The starting design was a 118-residue nanobody, modelled against a largely helical surface of its target, a short-chain dehydrogenase.

Target sequence: MTRFIPLKSNNTDTPVLHIDSQAPLDFLFASADRRIRMARRLLECLDGADDSDVRYMANAALMLLSDGCDALDAVEKQVFRFVADGAAVRH

Starting nanobody: QVQLVESGGGLVQPGGSLRLSCAASGFTFSDYLMIWVRQAPGKGPEWIAYILGWYISYRDDSTKGRFTISRDNAKNTLYLQMTSLKPEDTALYYCARVPLSDEDDYYRGPGTQVTVSS

The predicted pose of the binder on its target:
């Protein structure tokens, strides 16, 4: 329904960053995939990180995961729009 | 032209298993989000699970853990492995291709009947 959905990572009453929930599904998925894989890579680096950096690295990974999950939520929103409860288009 | 044809349904006893197949043609199968939907008599359609790339999502509750969606892009085929079947799973099961955008079309197959009875 609403096209531009504010990212949860804005963490503010006046969100600036939004996701286009009507972007093509494969682009939404690719955006999620990239962020989730980057977050995994960043977390893999914690083992060798200085204690002073660990919290910043974890917060960055959380932001990437939050944005990636918002993109996956947008994928799900499009799926539900086309396969609504009680009304499927027959061909 | 787009074509989706389901198979693998039938009559099975409670606790049994079935594997449904959905043969796809007329489009680049690997590009599309594919979904299994079921419709029991007297009820509206109920989505079960969808898959795009590595991402798999299941509708929660009674089917989770018993049903597994998968796809084989080399064979242009979508699967639904069903185990521990219950009478409540009795329905017409069909696969569908979800549109990539508002300018794309929704297609579904005619479905395959699954009947679970003692």
């Amino acid at each position: 329904m609403t096209r531009f959905i504010p990212l949860k990572s804005n963490n503010t009453d006046t969100p600036v960053l939004h996701i286009d929930s009507q972007a093509p599904l494969d682009f939404l998925f690719a955006s999620a995939d990239r962020r989730i894989r980057m977050a995994r890579r960043l977390l893999e680096c914690l083992d060798g990180a200085d204690d002073s950096d660990v919290r910043y690295m974890a917060n960055a990974a959380l932001m990437l995961l939050s944005d990636g999950c918002d993109a996956l939520d947008a994928v799900e929103k499009q799926v539900f729009r086309f396969v609504a409860d009680g009304a499927a288009v027959r061909h | 032209q787009v074509q989706l044809v389901e198979s693998g349904g039938g009559l099975v006893q409670p606790g049994g298993s079935l594997r449904l197949s959905c043969a796809a043609s007329g489009f680049t199968f690997s590009d599309y989000l594919m979904i299994w939907v079921r419709q029991a008599p007297g009820k509206g359609p109920e989505w079960i699970a969808y898959i795009l790339g590595w991402y798999i999502s299941y509708r929660d509750d009674s089917t989770k853990g018993r049903f597994t969606i998968s796809r084989d892009n080399a064979k242009n085929t979508l699967y639904l492995q069903m185990t521990s079947l219950k009478p409540e799973d009795t329905a017409l099961y069909y696969c569908a291709r979800v549109p990539l955008s508002d300018e794309d079309d929704y297609y579904r197959g005619p479905g395959t009947q699954v009947t679970v009875s003692s």

Numbering runs sequentially along each chain, not by an antibody scheme. The binder's CDR2 lay across target F29, I36, L72, E76 and V79, with CDR1 L33 and framework W47 alongside. CDR3 paired with the backbone of target L25, formed a salt bridge to R81 and touched F82, V89 and H91. All structures and binding changes described here were computed predictions, not observations.

## Design 1

Y50N/G53V/P99V altered Y50, which rested on target E76 and V79, G53, which grazed F29, and P99, which touched F82. The predicted binding outlook was strongly negative. No reliable pose emerged; losing the aromatic ring or crowding position 53 may have contributed.

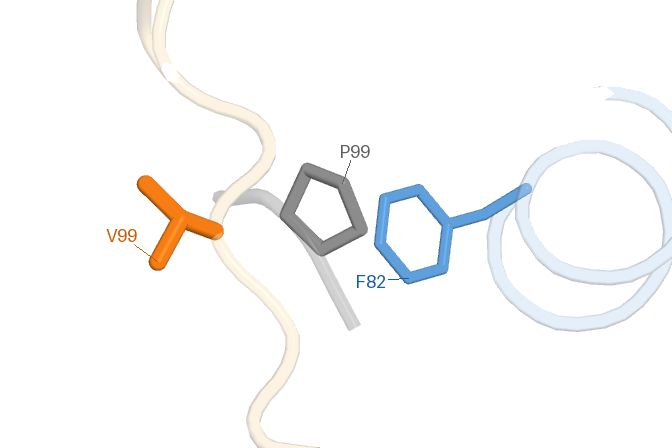
P99V beside target F82, with the old side chain gray, the new orange and the target blue. Only one of the repeated predictions is pictured each time, with dashes for its possible hydrogen bonds; only those that persist from model to model count as bonds in the text.

## Design 2

Y50F/G53A/Y106D revisited the same CDR2 sites and replaced Y106, which lay against target V89. The mutant was expected to bind more avidly and became the running best. F50 kept the tyrosine's contacts, A53 settled on target F29, and D106 touched F82 and hydrogen-bonded to the A88 backbone. Binder Y55 also reached V75, and S57 hydrogen-bonded to E76. A methyl group plausibly suited the space beside F29, but no mutation was isolated.

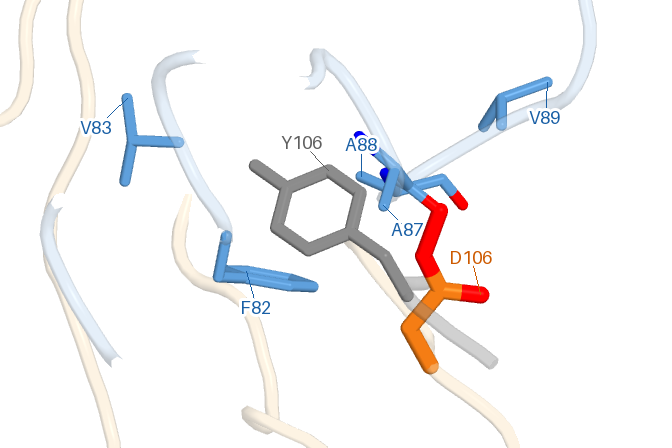
Y106D near target F82, A88 and V89.

## Design 3

L52D/A53V changed two residues resting on target F29. In the model, it made for a far worse binder, with no dependable pose. A carboxylate probably suited the aromatic surface poorly, and valine may have been too bulky.

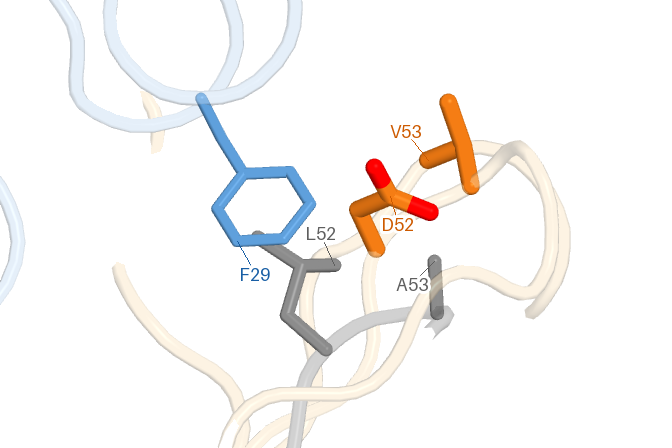
L52D/A53V beside target F29.

## Design 4

F50Y/Y55R/D106Y restored two starting tyrosines and replaced Y55, which touched target F29, L72 and V75 and hydrogen-bonded to the L72 backbone. It yielded a binder predicted to grip far less firmly, and its placement was uncertain. Since the starting design accommodated both tyrosines, suspicion fell on arginine's charge in a nonpolar patch.

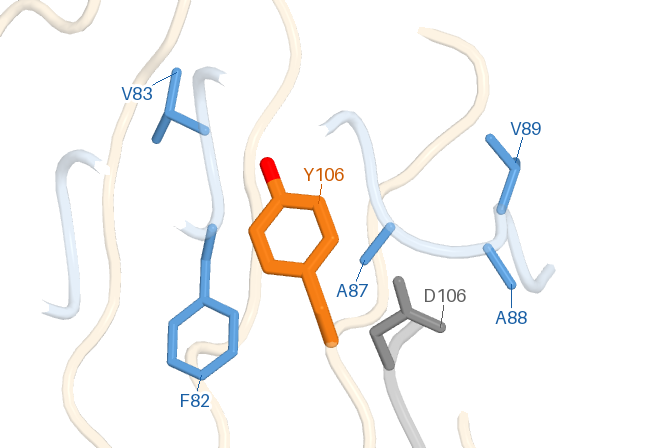
D106Y near target F82, A88 and V89.

## Design 5

W54K/Y55V/L100M replaced Y55 again, along with L100, which paired with the target L25 backbone, and W54, which covered F29, I36 and L72 and hydrogen-bonded to D33. With these mutations, the computed complex was much weaker and had no convincing arrangement. Removing two neighbouring aromatic rings was the likeliest cause.

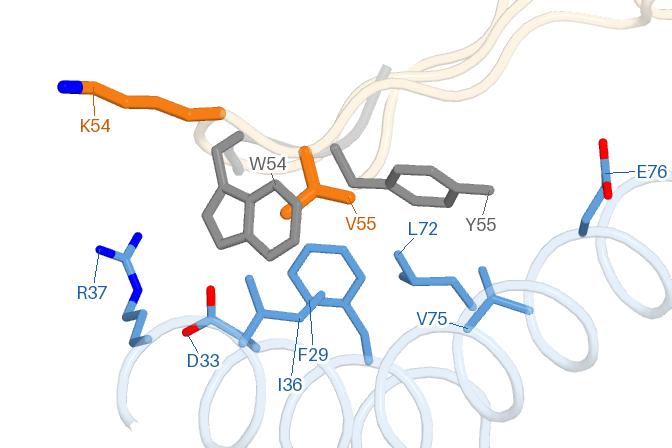
W54K/Y55V among target F29, D33, I36 and L72.

## Design 6

V98M/E103R changed V98, which touched target F82, and E103, which had no lasting contact. By the model's reckoning, the variant was a stronger binder, and both mutations were kept. M98 spanned target L25, Q78, V79 and F82, and binder I35 gained V79, F82 and V83, although L100 left D26. As R103 found no steady partner, the long, flexible methionine seemed the likelier contributor.

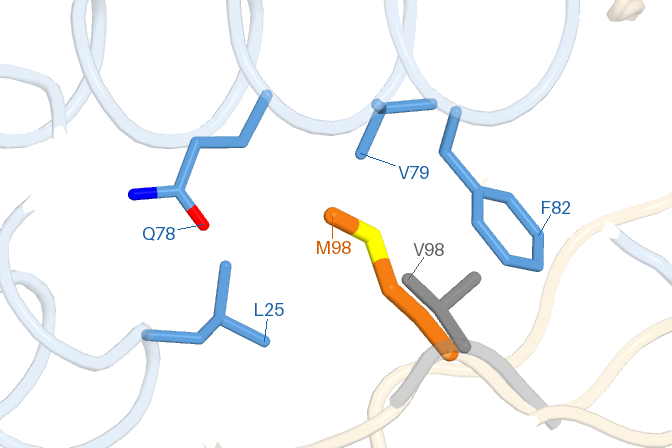
V98M among target L25, Q78, V79 and F82.

## Design 7

W54V removed only the indole lying against target F29, D33, I36 and L72. The modelled outlook for binding was sharply negative, and no trustworthy pose remained. Valine is also hydrophobic, but presumably could replace neither the ring's breadth nor its hydrogen bond to D33.

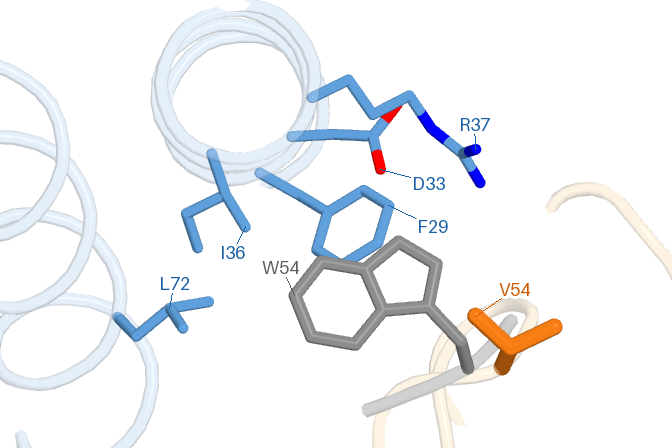
W54V among target F29, D33, I36 and L72.

## Design 8

D105E lengthened an acidic side chain that touched target H91. The mutant was expected to bind about as well as the running best and was not adopted. E105 held no steady contact, suggesting that touching H91 here mattered little.

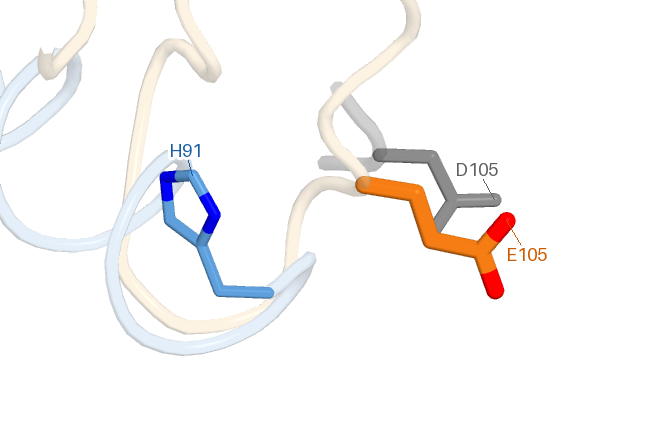
D105E beside target H91.

## Design 9

Y55D/D106W/Y107S replaced Y55 on the target's L72 patch, D106 against F82, A87 and A88, and Y107 against H91. This made for a much poorer predicted binder that could not be placed reliably. Charge at position 55, bulk at 106 or the lost ring at 107 could each have been responsible.

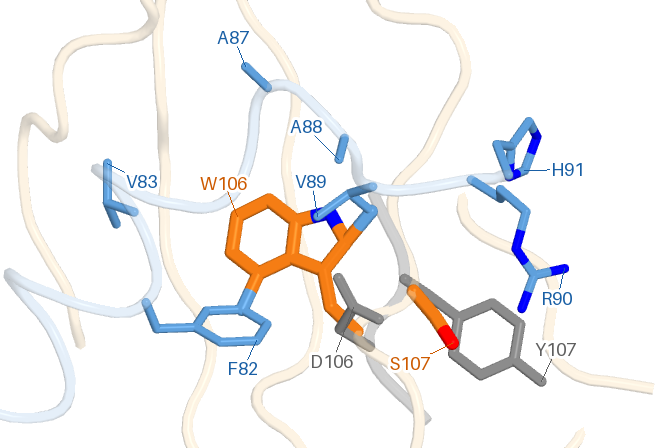
D106W/Y107S near target F82, A88 and H91.

## Design 10

L100E changed a residue whose backbone hydrogen-bonded to that of target L25. It yielded a binder predicted to grip about as firmly, so leucine stayed. E100 preserved the bond despite lying near the like charge of target D26, probably because main-chain pairing depends little on the side chain.

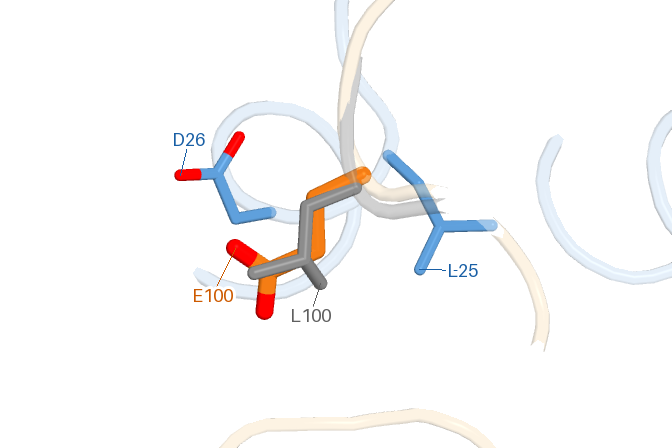
L100E beside target L25 and D26.

## Design 11

F50R/W54L replaced F50, which lay on target V75, E76 and V79, and the tryptophan beside F29 and D33. When both were introduced, the modelled complex was far weaker, with no well-defined pose. Leucine probably shared valine's shortcomings at position 54, although the arginine's effect could not be separated.

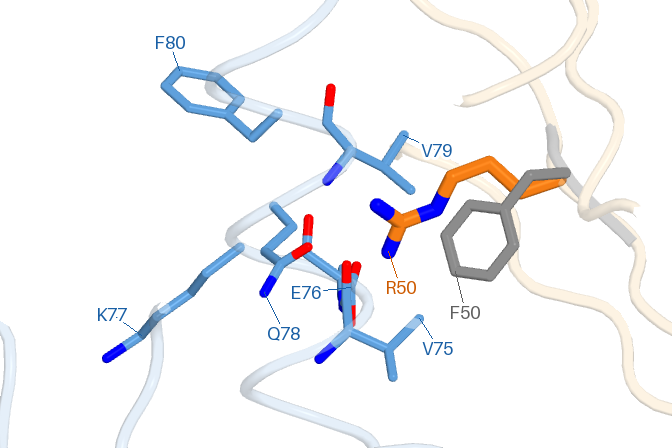
F50R laid onto the earlier design's pose, near target V75, E76 and V79.

## Design 12

R97G removed a side chain that only brushed target F82. The model judged the variant a stronger binder, and it became the running best. G97 itself hardly met the target, but binder L100 now rested on L25 and D26 and paired with the D26 backbone, while I35 lost V83 and P99 lost F82. Glycine's flexibility may have let CDR3 settle differently.

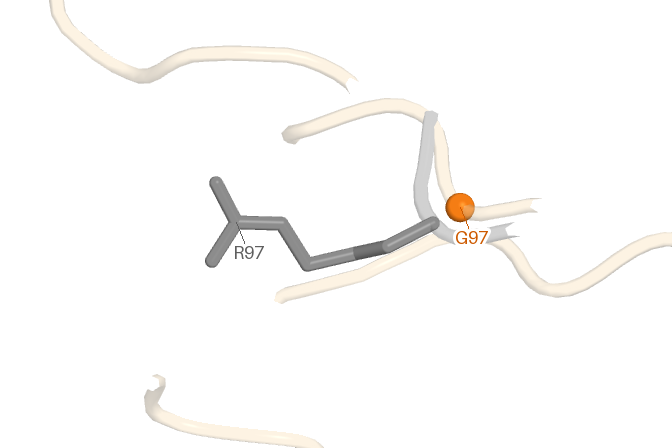
R97G, with no target residue close enough to draw.

## Design 13

L52I/G97R/M98I restored the arginine and changed L52, on target F29, and M98, on L25, Q78, V79 and F82. The mutant was expected to bind far less avidly. I52 kept F29, but I98 reached only F82, R97 had no steady partner, and binder I35 and V37 lost their hold on V79, F82 and V83. The shorter, branched isoleucine probably compounded the cost of giving up glycine.

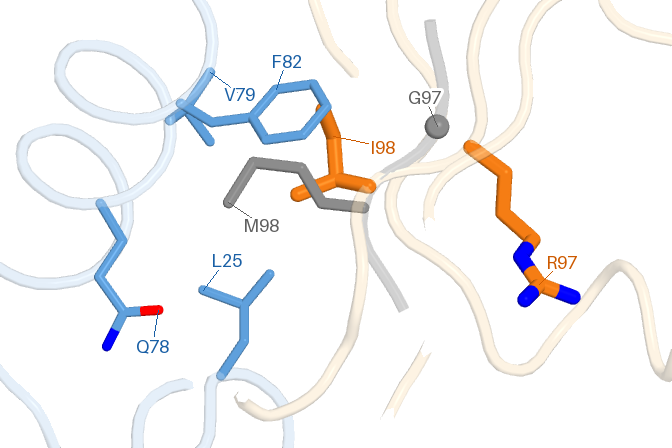
G97R/M98I near target L25, Q78, V79 and F82.

## Design 14

I35N put an amide where isoleucine had met target V79 and F82. It made for a worse binder in the prediction. N35 only skimmed both, and binder Y55 lost V75 and its hydrogen bond to L72. A polar group was presumably a poor match for these nonpolar neighbours.

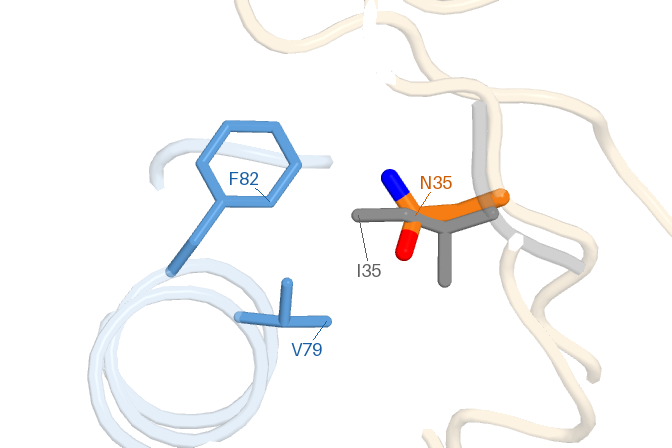
I35N beside target V79 and F82.

## Design 15

Y55N/S57L/L100F changed Y55, on target L72 and V75, S57, which grazed E76, and L100, on L25 and D26. The resulting binder's computed grip was far looser. F100 maintained backbone pairing, but N55 and L57 had no lasting contacts, A53 left target F29, and W54 lost I36 and its bond to D33. This suggested a general loosening of CDR2.

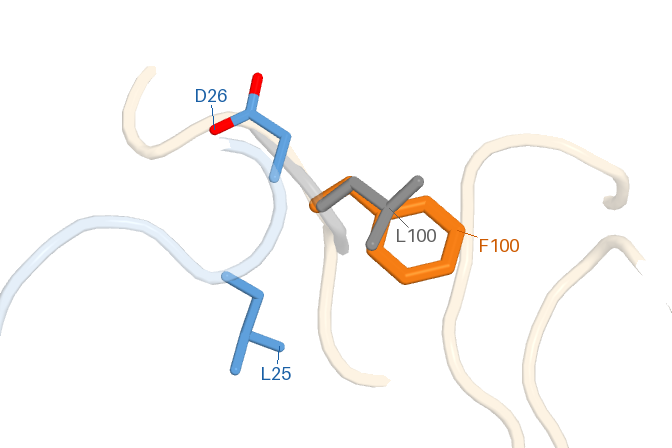
L100F beside target L25 and D26.

## Design 16

D106V replaced an aspartate resting on target F82. With valine introduced, the predicted complex was weaker. V106 still touched F82, while binder Y55 lost V75 and its bond to L72. The local contacts did not explain the decline.

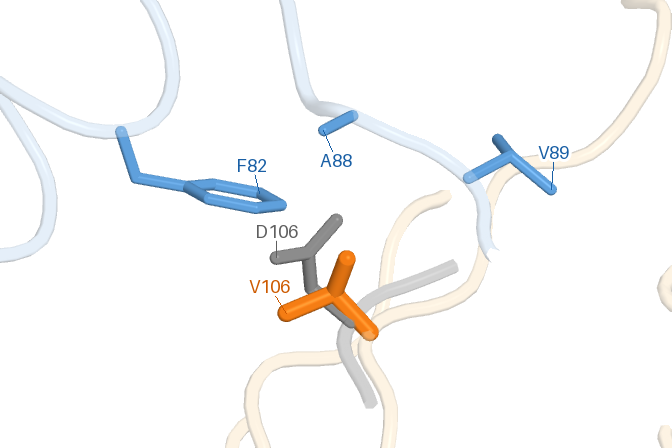
D106V near target F82, A88 and V89.

## Design 17

Y55N/S57K again altered the tyrosine on target L72 and V75 and the serine near E76. By the model's estimate, the variant was a weaker binder than the running best. N55 touched only target F29, and K57 formed a salt bridge with E76. The ion pair apparently could not make up for the lost tyrosine.

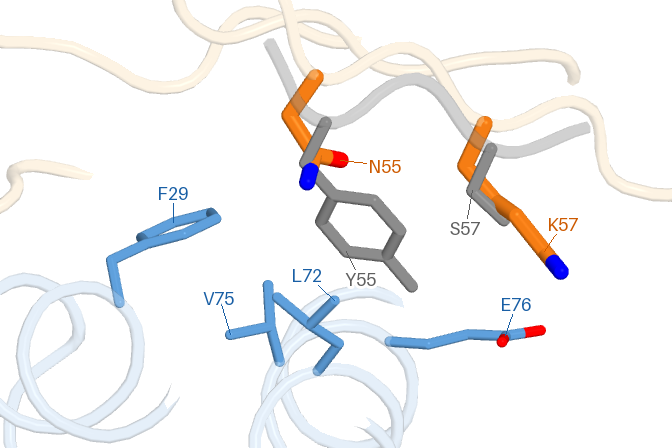
Y55N/S57K among target F29, L72, V75 and E76.

## Design 18

F50R alone replaced the ring lying across target V75, E76 and V79. The predicted binding outlook was strongly negative, with no credible pose. Although E76 offered an opposite charge, the flanking valines probably made this a site for a nonpolar ring.

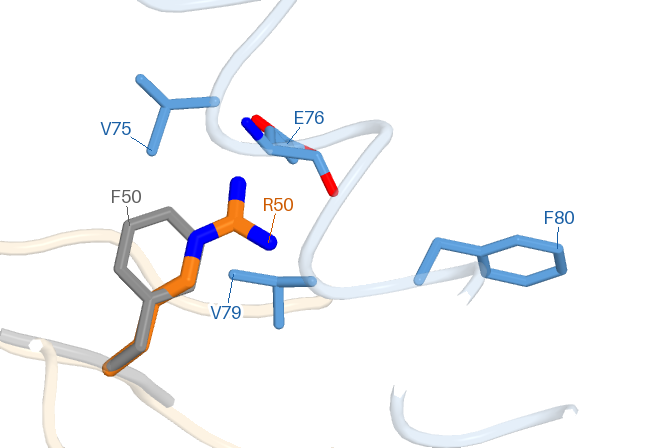
F50R laid onto the earlier design's pose, near target V75, E76, V79 and F80.

## The resulting design

The overall best was design 12, which carried Y50F/G53A/R97G/V98M/E103R/Y106D and was predicted to bind far better than the start, through a confidently modelled interface.

Final nanobody: QVQLVESGGGLVQPGGSLRLSCAASGFTFSDYLMIWVRQAPGKGPEWIAFILAWYISYRDDSTKGRFTISRDNAKNTLYLQMTSLKPEDTALYYCAGMPLSDRDDDYRGPGTQVTVSS

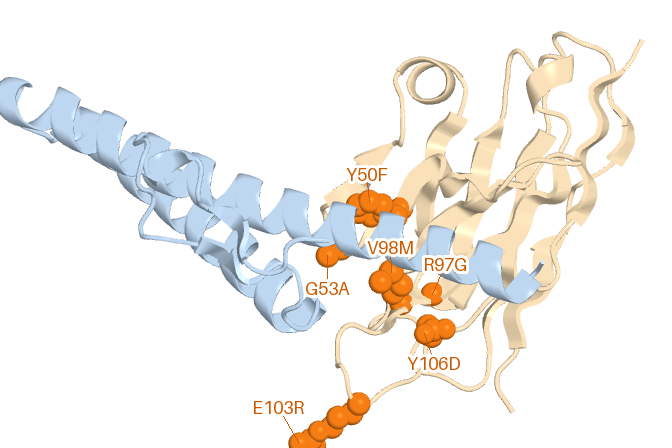
The final complex, with the target pale blue, the binder pale orange and side chains differing from the start as orange spheres.

The predictions favored broad nonpolar coverage of the target's helices. In CDR2, this meant phenylalanine at binder position 50 over target V75 and V79, tryptophan at 54 across F29 and I36 with a hydrogen bond to D33, and tyrosine at 55 on L72 and V75. Leucine at 52 and a small alanine at 53 completed the patch on F29, although positions 52, 53 and 55 were never varied alone.

Around target V79 and F82, the model preferred a hydrophobic residue at binder position 35 and a long, flexible one at 98, while the untested framework residues V37, P45 and W47 covered V83. Glycine at 97 and aspartate at 106 were also favored, perhaps indirectly, whereas positions 100 and 105 tolerated glutamate. The changes to avoid, by these predictions, were replacing the CDR2 aromatics with small or charged residues and putting polar groups on the nonpolar patches, even where a nearby target charge seemed to invite them.